User: My target is a DUF465 domain-containing protein from Leucothrix, possibly just one domain of it: MKLKKLIETADTLFNTEESDRNKRKKNIKKVLKKLRKQQSKLTESLSDNEIDSESRETIEKKLALTKMHRQNGVDILKEMKAESAESSAEESK
My starting nanobody is: QVQLVESGGGLVQVGGSLRLSCVVSGSISGLYYIGWYRQAPGKRREMVADILGSSSITYAGSVKGRFTISRDNAKKTSYLQMNNVKPEDTGVYYCRLIYSDDYWGQGTQVTVSS

A model of the two together, with the target as the first chain:
């Protein structure tokens, strides 16, 4: 998946409600896996001492945004896990 | 497909104020970087202020306390409020957007006169 498509997919998925919770959770995990791979690629690009300062700045900003997208996806999964635990406890009572 | 249009530049007296606007058009949503840069004659383009993601704001030391960057997500517009301007603030001001690609506006001239 190209970087542009990945970022757009993450933005849409993380900011849109999906009625099928299992489908949403699966899709978030899939996008997080791709975002981790993209983060590694951008980090490796910064180890190249031959890139110019403008290209380095662009890569650094893209890396920071990728980390933010990953954190958003992780936070959503944590929230969904907490909500499931609360719903199960209330139904048991 | 993404375009940035700066406006609000012009002539301002030393100590005065000016507000720049950058309107983003095209298909963007969610997290992005928006920044204001400036270029004085004979100098390299430099960052003035930026917003990374939702709320991470950075200022260049030379403008801290005088300039304020903000963003209106509904209007897809970034603002740079320039207060207590100095002669060294003269230059062409550009907005920059980064999310999947790196986009620049065409610039707006700011001239500080005494």
């Amino acid at each position: 998946m190209k970087l542009k498509k990945l970022i757009e997919t993450a933005d849409t998925l993380f900011n849109t409600e999906e009625s099928d919770r299992n489908k949403r959770k699966k899709n978030i995990k899939k996008v997080l896996k791709k975002l981790r791979k993209q983060q590694s690629k951008l980090t490796e690009s910064l180890s190249d001492n031959e890139i110019d300062s403008e290209s380095r700045e662009t890569i650094e900003k893209k890396l920071a945004l990728t980390k933010m997208h990953r954190q958003n996806g992780v936070d959503i999964l944590k929230e969904m896990k907490a909500e499931s635990a609360e719903s199960s406890a209330e139904e048991s009572k | 497909q993404v375009q940035l249009v700066e406006s609000g530049g012009g002539l301002v007296q030393v100590g005065g104020s000016l507000r720049l606007s950058c309107v983003v058009s095209g298909s963007i949503s969610g997290l992005y970087y928006i920044g204001w840069y400036r270029q004085a004659p004979g100098k390299r383009r430099e960052m003035v202020a930026d917003i990374l993601g939702s709320s991470s704001i950075t200022y260049a030391g030379s403008v801290k306390g005088r300039f304020t960057i903000s963003r209106d997500n509904a209007k897809k517009t970034s603002y740079l409020q320039m207060n207590n301007v100095k002669p060294e603030d003269t230059g062409v001001y550009y907005c920059r957007l980064i999310y999947s690609d790196d986009y620049w506006g065409q610039g707006t001239q700011v001239t500080v006169s005494s």
How does it sit?

Model: Every structure and binding effect here is computed, not measured. Numbering is sequential along each chain, not an antibody scheme.

The nanobody lies against target helices. Its L31 rests on target M68 and H69, L52 on A64, L65 and M68, and Y33 and I98 on K61. Binder Y37 and R96 engage target E57, R96 and D102 hydrogen-bond to T58, and S100 meets K4 and K62.

User: Is Y33W expected to enhance or reduce affinity?

Model: It is expected to enhance it, and becomes the current lead. In CDR1, tyrosine only lies against target K61. Tryptophan also reaches A64 and hydrogen-bonds to K61's backbone, probably through its indole NH. Binder D50 and D101 gain salt bridges to target K61 and K4, while D102 leaves T58.

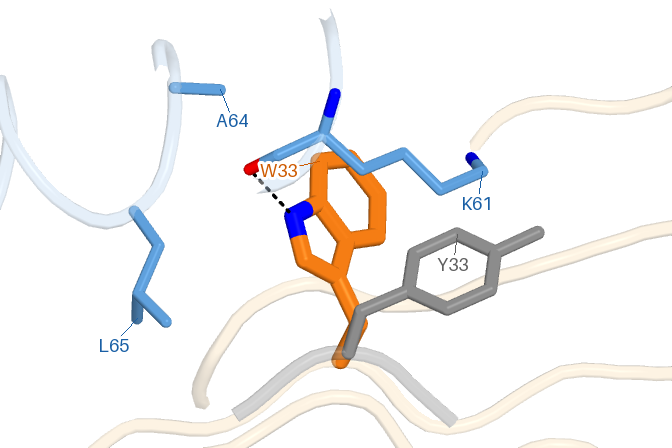
Y33W beside target K61, A64 and L65, with the old side chain gray, the new orange and target residues blue. Here and below, any dashes link polar atoms that lie close in one sampled model; the discussion ignores those that don't recur across predictions.

User: I'm worried I98L might wreck binding. Should I be?

Model: No, binding is predicted to improve, so the swap is kept. Both side chains sit against target K61 and K62 from CDR3, and binder S100 gains target I7. The contacts explain little, though leucine's shape may fit better.

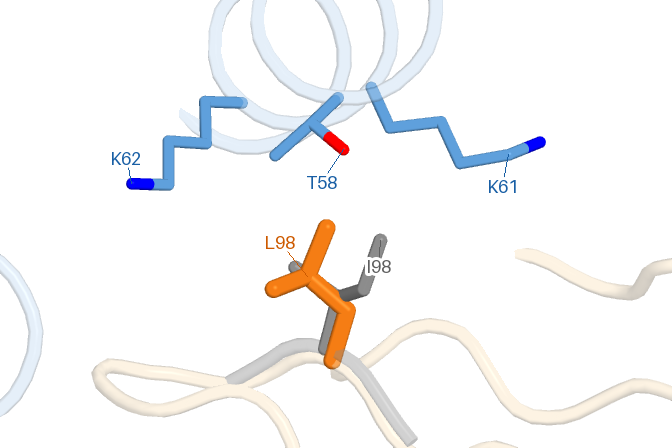
I98L beside target T58, K61 and K62.

User: What does S56R+L98F+D101Y do to affinity?

Model: It lowers predicted affinity, so the lead stands. Y101 loses the salt bridge to target K4, F98 spreads onto T58, and R56 only grazes the target. Binder R96 loses its T58 hydrogen bond and nears the similarly positive K61. Poorer charge pairing may be responsible.

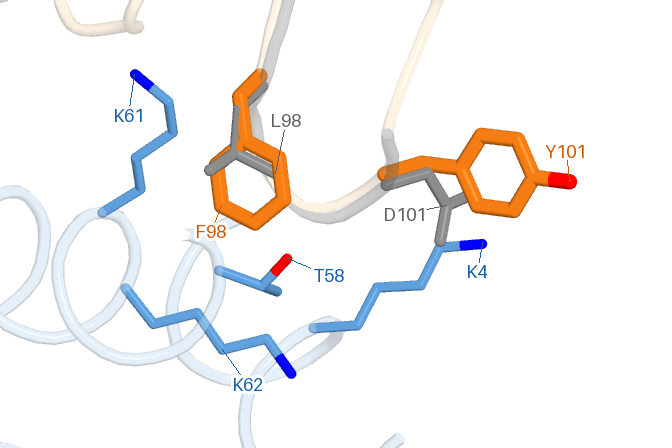
L98F+D101Y beside target K4, T58, K61 and K62.

User: Would I28V+G30R+W33F bind more weakly or strongly than the current lead?

Model: Far more weakly, by prediction, and it is dropped. V28 brushes target D11 and R30 hydrogen-bonds to N15, but F33 loses tryptophan's hold on K61 and A64. The pose shifts, and binder L31 leaves target L65 and M68.

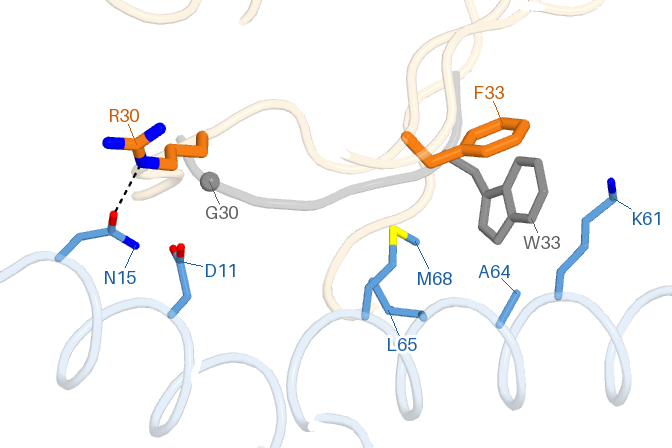
G30R+W33F beside target D11, N15, K61, A64 and M68.

User: Should I expect S29G+G30R+S56L to enhance or reduce affinity?

Model: Expect it to enhance affinity, making this mutant the current lead. In CDR1, G30 only skims target D11 and N15, whereas R30 makes a backbone hydrogen bond to D11 and leans on N15. G29 and L56 stay peripheral, and binder Y99 loses a hydrogen bond to D11. Arginine may supply the gain, but no swap is isolated.

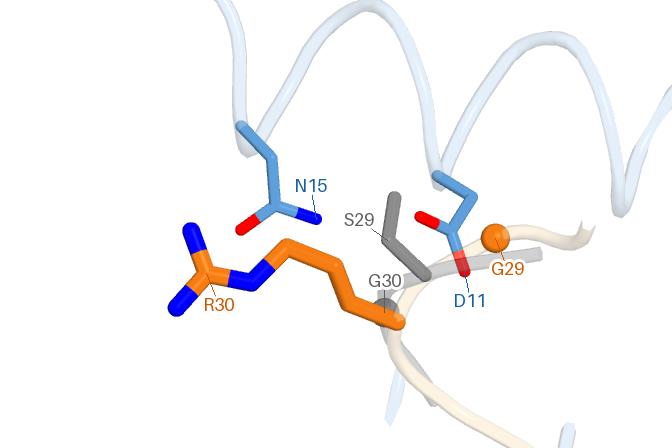
S29G+G30R beside target D11 and N15.

User: Should I worry that G29R+L31T+S100I might wreck binding?

Model: Yes, binding is predicted to worsen sharply. R29 settles on target D11, but the smaller, polar T31 loses L65, and both binder 30 and 31 lose their backbone bonds to D11. I100 gives up serine's hydrogen bond to target E8. The new packing apparently cannot compensate.

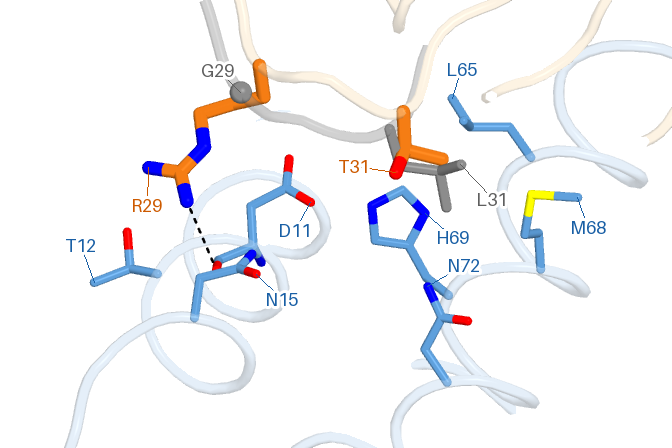
G29R+L31T beside target D11, L65, M68 and H69.

User: What does W33Y+L52F+Y99I do to affinity?

Model: It greatly lowers predicted affinity. In the lead, these residues cover target K61, the A64, L65 and M68 patch, and I7, E8 and D11. The mutant has no reliable placement, so its contacts cannot explain the loss.

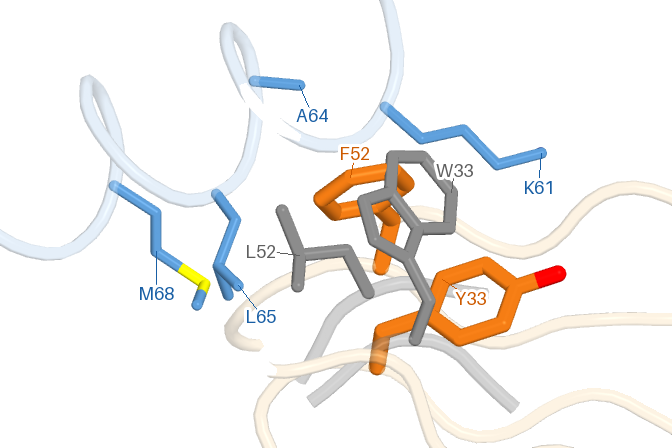
W33Y+L52F beside target K61, A64, L65 and M68.

User: Would R30S+W33F+L98I bind more weakly or more strongly?

Model: Much more weakly, as modelled. S30 merely brushes target D11, F33 keeps K61 but loses the backbone bond and A64, and I98 trades K62 for L65. The smaller CDR1 side chains probably loosen that loop's grip.

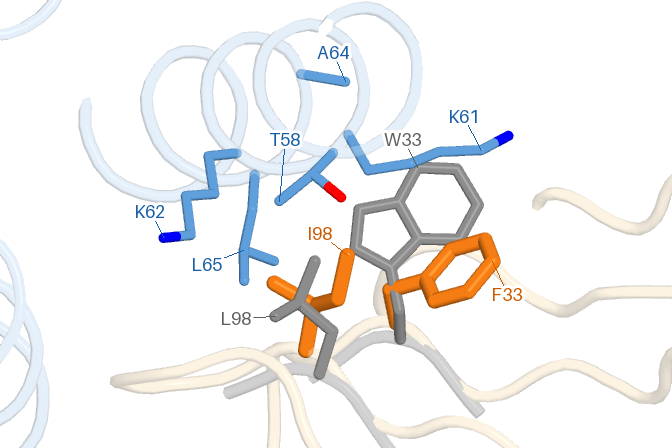
W33F+L98I beside target K61, K62, A64 and L65.

User: Is R30S+W33Y+L98V expected to enhance or reduce affinity?

Model: It is expected to reduce it greatly. S30 keeps the backbone bond to target D11 but loses N15, Y33 retains only packing against K61, and V98 moves from K62 to L65. Binder L31 also loses target D11 and L65, suggesting the disruption spreads.

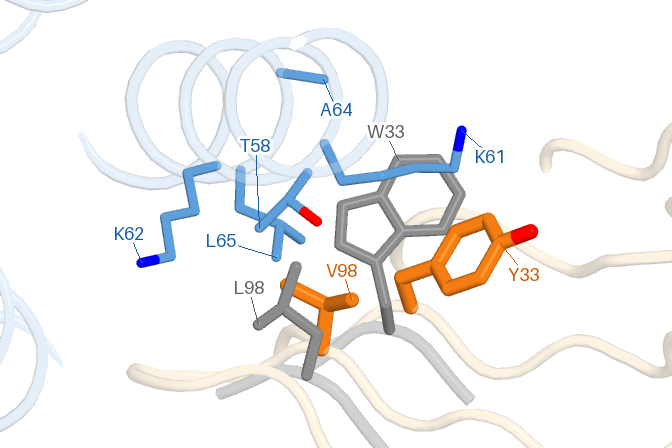
W33Y+L98V beside target K61, K62, A64 and L65.

User: I'm worried about R96Y. Should I be?

Model: Yes, predicted binding is far worse, with no dependable pose. This CDR3 arginine hydrogen-bonds to target T58, next to acidic E57. A rigid, neutral ring probably suits that spot less than a flexible, positive side chain.

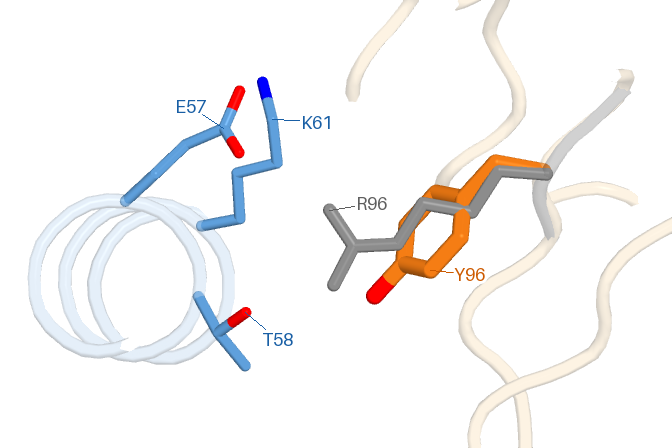
R96Y laid onto the lead's pose, beside target E57, T58 and K61.

User: What does R30K do to affinity?

Model: It lowers computed affinity steeply. R30 contacts target D11 and N15, while the lysine mutant finds no convincing pose, so positive charge alone seems insufficient. The contacts don't explain so large a drop, since earlier leads manage with glycine.

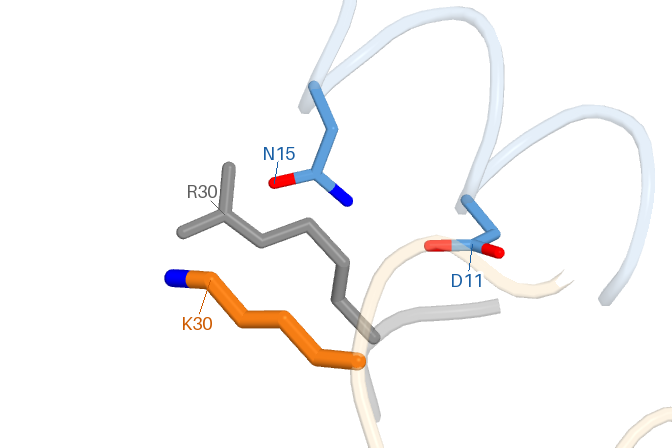
R30K beside target D11 and N15.

User: Would W33Y+S54E+L98I be weaker or stronger than the current lead?

Model: It is predicted to be far weaker. Y33 loses target A64 and the K61 backbone bond, I98 loses K62, and CDR2 position 54 makes no lasting contact either way. Binder Y32 gains hydrogen bonds to target D11 and N15, but R30 and L31 lose theirs to D11.

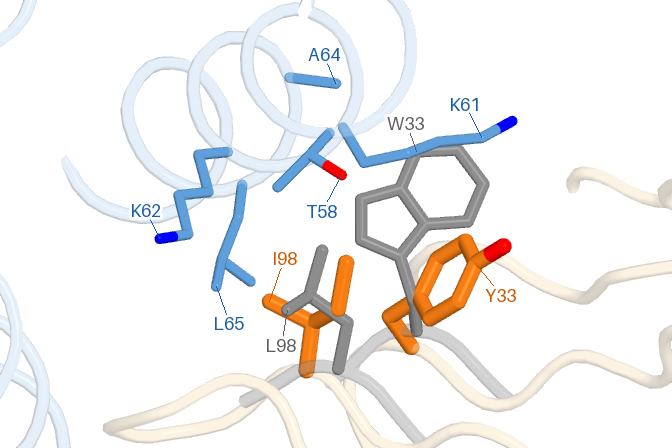
W33Y+L98I beside target K61, K62 and A64.

User: Is W33Y alone expected to enhance or reduce affinity?

Model: It is expected to reduce it greatly, leaving no trustworthy pose. This isolates tryptophan, whose broad ring and bond to target K61 probably anchor CDR1. The starting design does dock with tyrosine, so the cost seems to depend on the surrounding sequence.

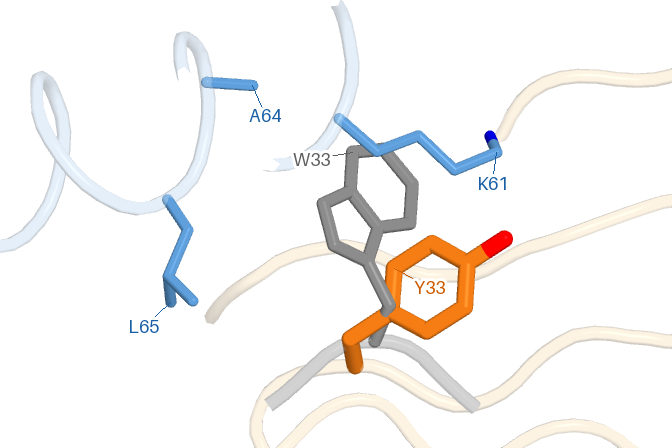
W33Y laid onto the lead's pose, beside target K61, A64 and L65.

User: Might Y99D wreck binding?

Model: Yes, modelled binding falls a long way. In CDR3, tyrosine lies across target I7, E8 and D11, whereas aspartate hardly reaches I7 and L65. It loses the ring's surface and may be repelled by those acidic residues. Binder L31 and W33 also lose hydrogen bonds.

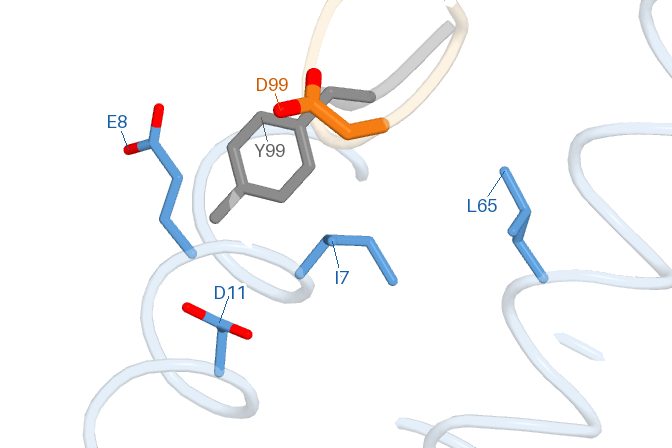
Y99D beside target I7, E8, D11 and L65.

User: How does D101W affect affinity?

Model: It cuts predicted affinity sharply. Aspartate forms a salt bridge with target K4, while tryptophan lies on I7, E8 and D11 instead, and binder W33 loses target A64. Bulk appears a poor substitute for the charge pair.

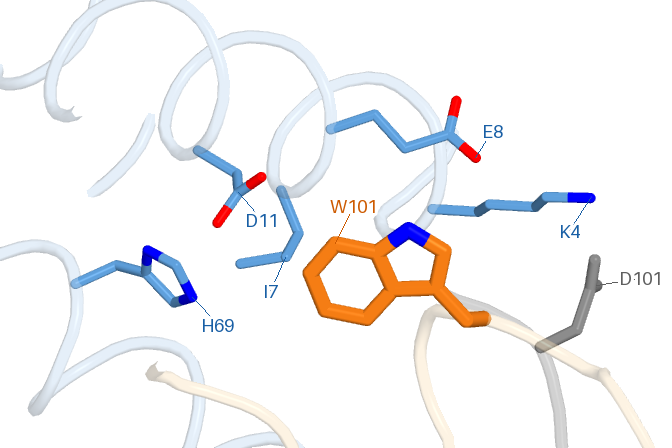
D101W beside target K4, I7, E8 and D11.

User: Would L31A+D50E+R96P bind more weakly or more strongly?

Model: Far more weakly, by prediction, with no credible pose. Alanine removes most of the side chain covering target L65, M68 and H69, glutamate lengthens K61's salt-bridge partner, and proline cannot supply arginine's bond to T58. Any of these could contribute.

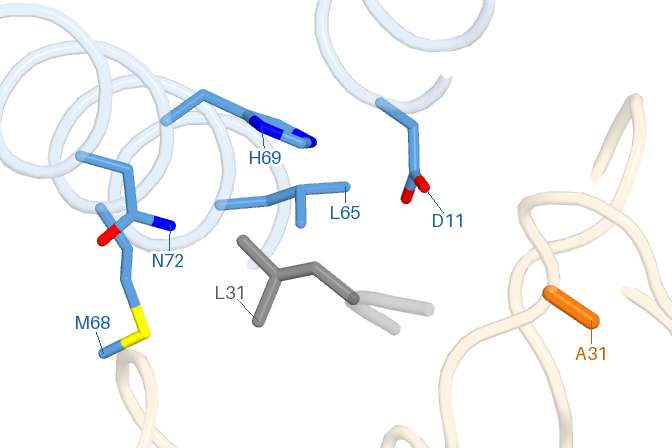
L31A laid onto the lead's pose, beside target D11, L65, M68 and H69.

User: Is D50Y+L52V+S100P expected to enhance or reduce affinity?

Model: It is expected to reduce it greatly. The swaps remove the charge paired with target K61, shorten the side chain on A64, L65 and M68, and delete the hydroxyl near E8. The mutant's placement is uncertain, and the effects cannot be separated.

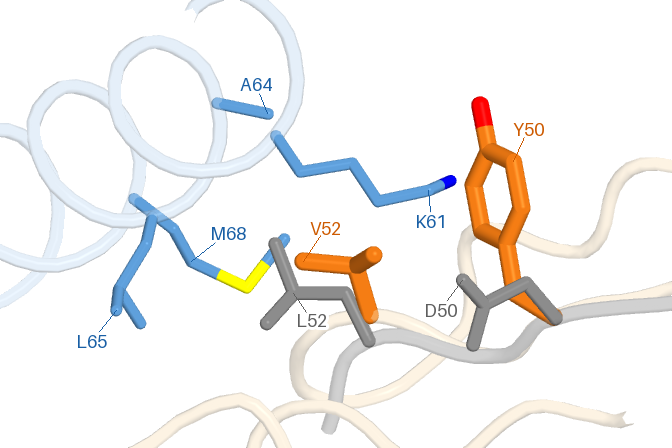
D50Y+L52V laid onto the lead's pose, beside target K61, A64, L65 and M68.

User: Which design comes out best?

Model: The one carrying S29G+G30R+Y33W+S56L+I98L, which has a confident pose and is predicted to bind far better than the start: QVQLVESGGGLVQVGGSLRLSCVVSGSIGRLYWIGWYRQAPGKRREMVADILGSSLITYAGSVKGRFTISRDNAKKTSYLQMNNVKPEDTGVYYCRLLYSDDYWGQGTQVTVSS

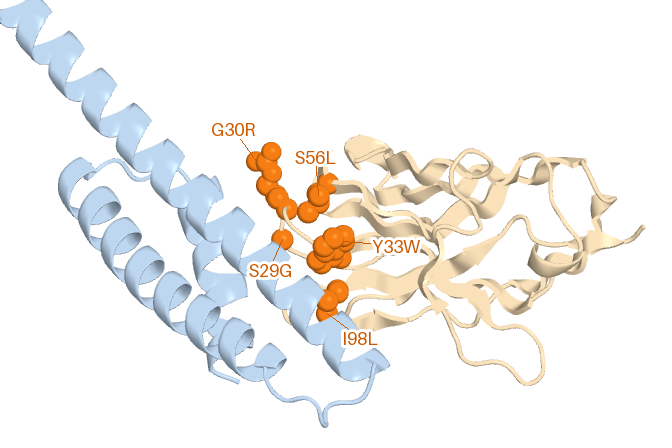
The final complex, with the target pale blue, the binder pale orange and side chains differing from the start as orange spheres.

User: What does this target want from a binder?

Model: The predictions favor surrounding target K61 with tryptophan at binder 33, leucine at 98 and aspartate at 50. Leucines at 31 and 52 cover the hydrophobic patch around target L65 and M68, while R96 and framework Y37 and R44 hydrogen-bond to target T58, E57 and S53, respectively.

Along the target's K4 to N15 stretch, they favor arginine at binder 30, a tyrosine ring at 99, a small hydrogen-bonding serine at 100 and a negative charge at 101. Single swaps support the choices at 30, 33, 96, 98, 99 and 101, while the rest rely on contacts or combined swaps.

They disfavor smaller rings at 33, lysine at 30, aspartate at 99 near the target's acidic residues, and aromatics replacing the charges at 96 or 101.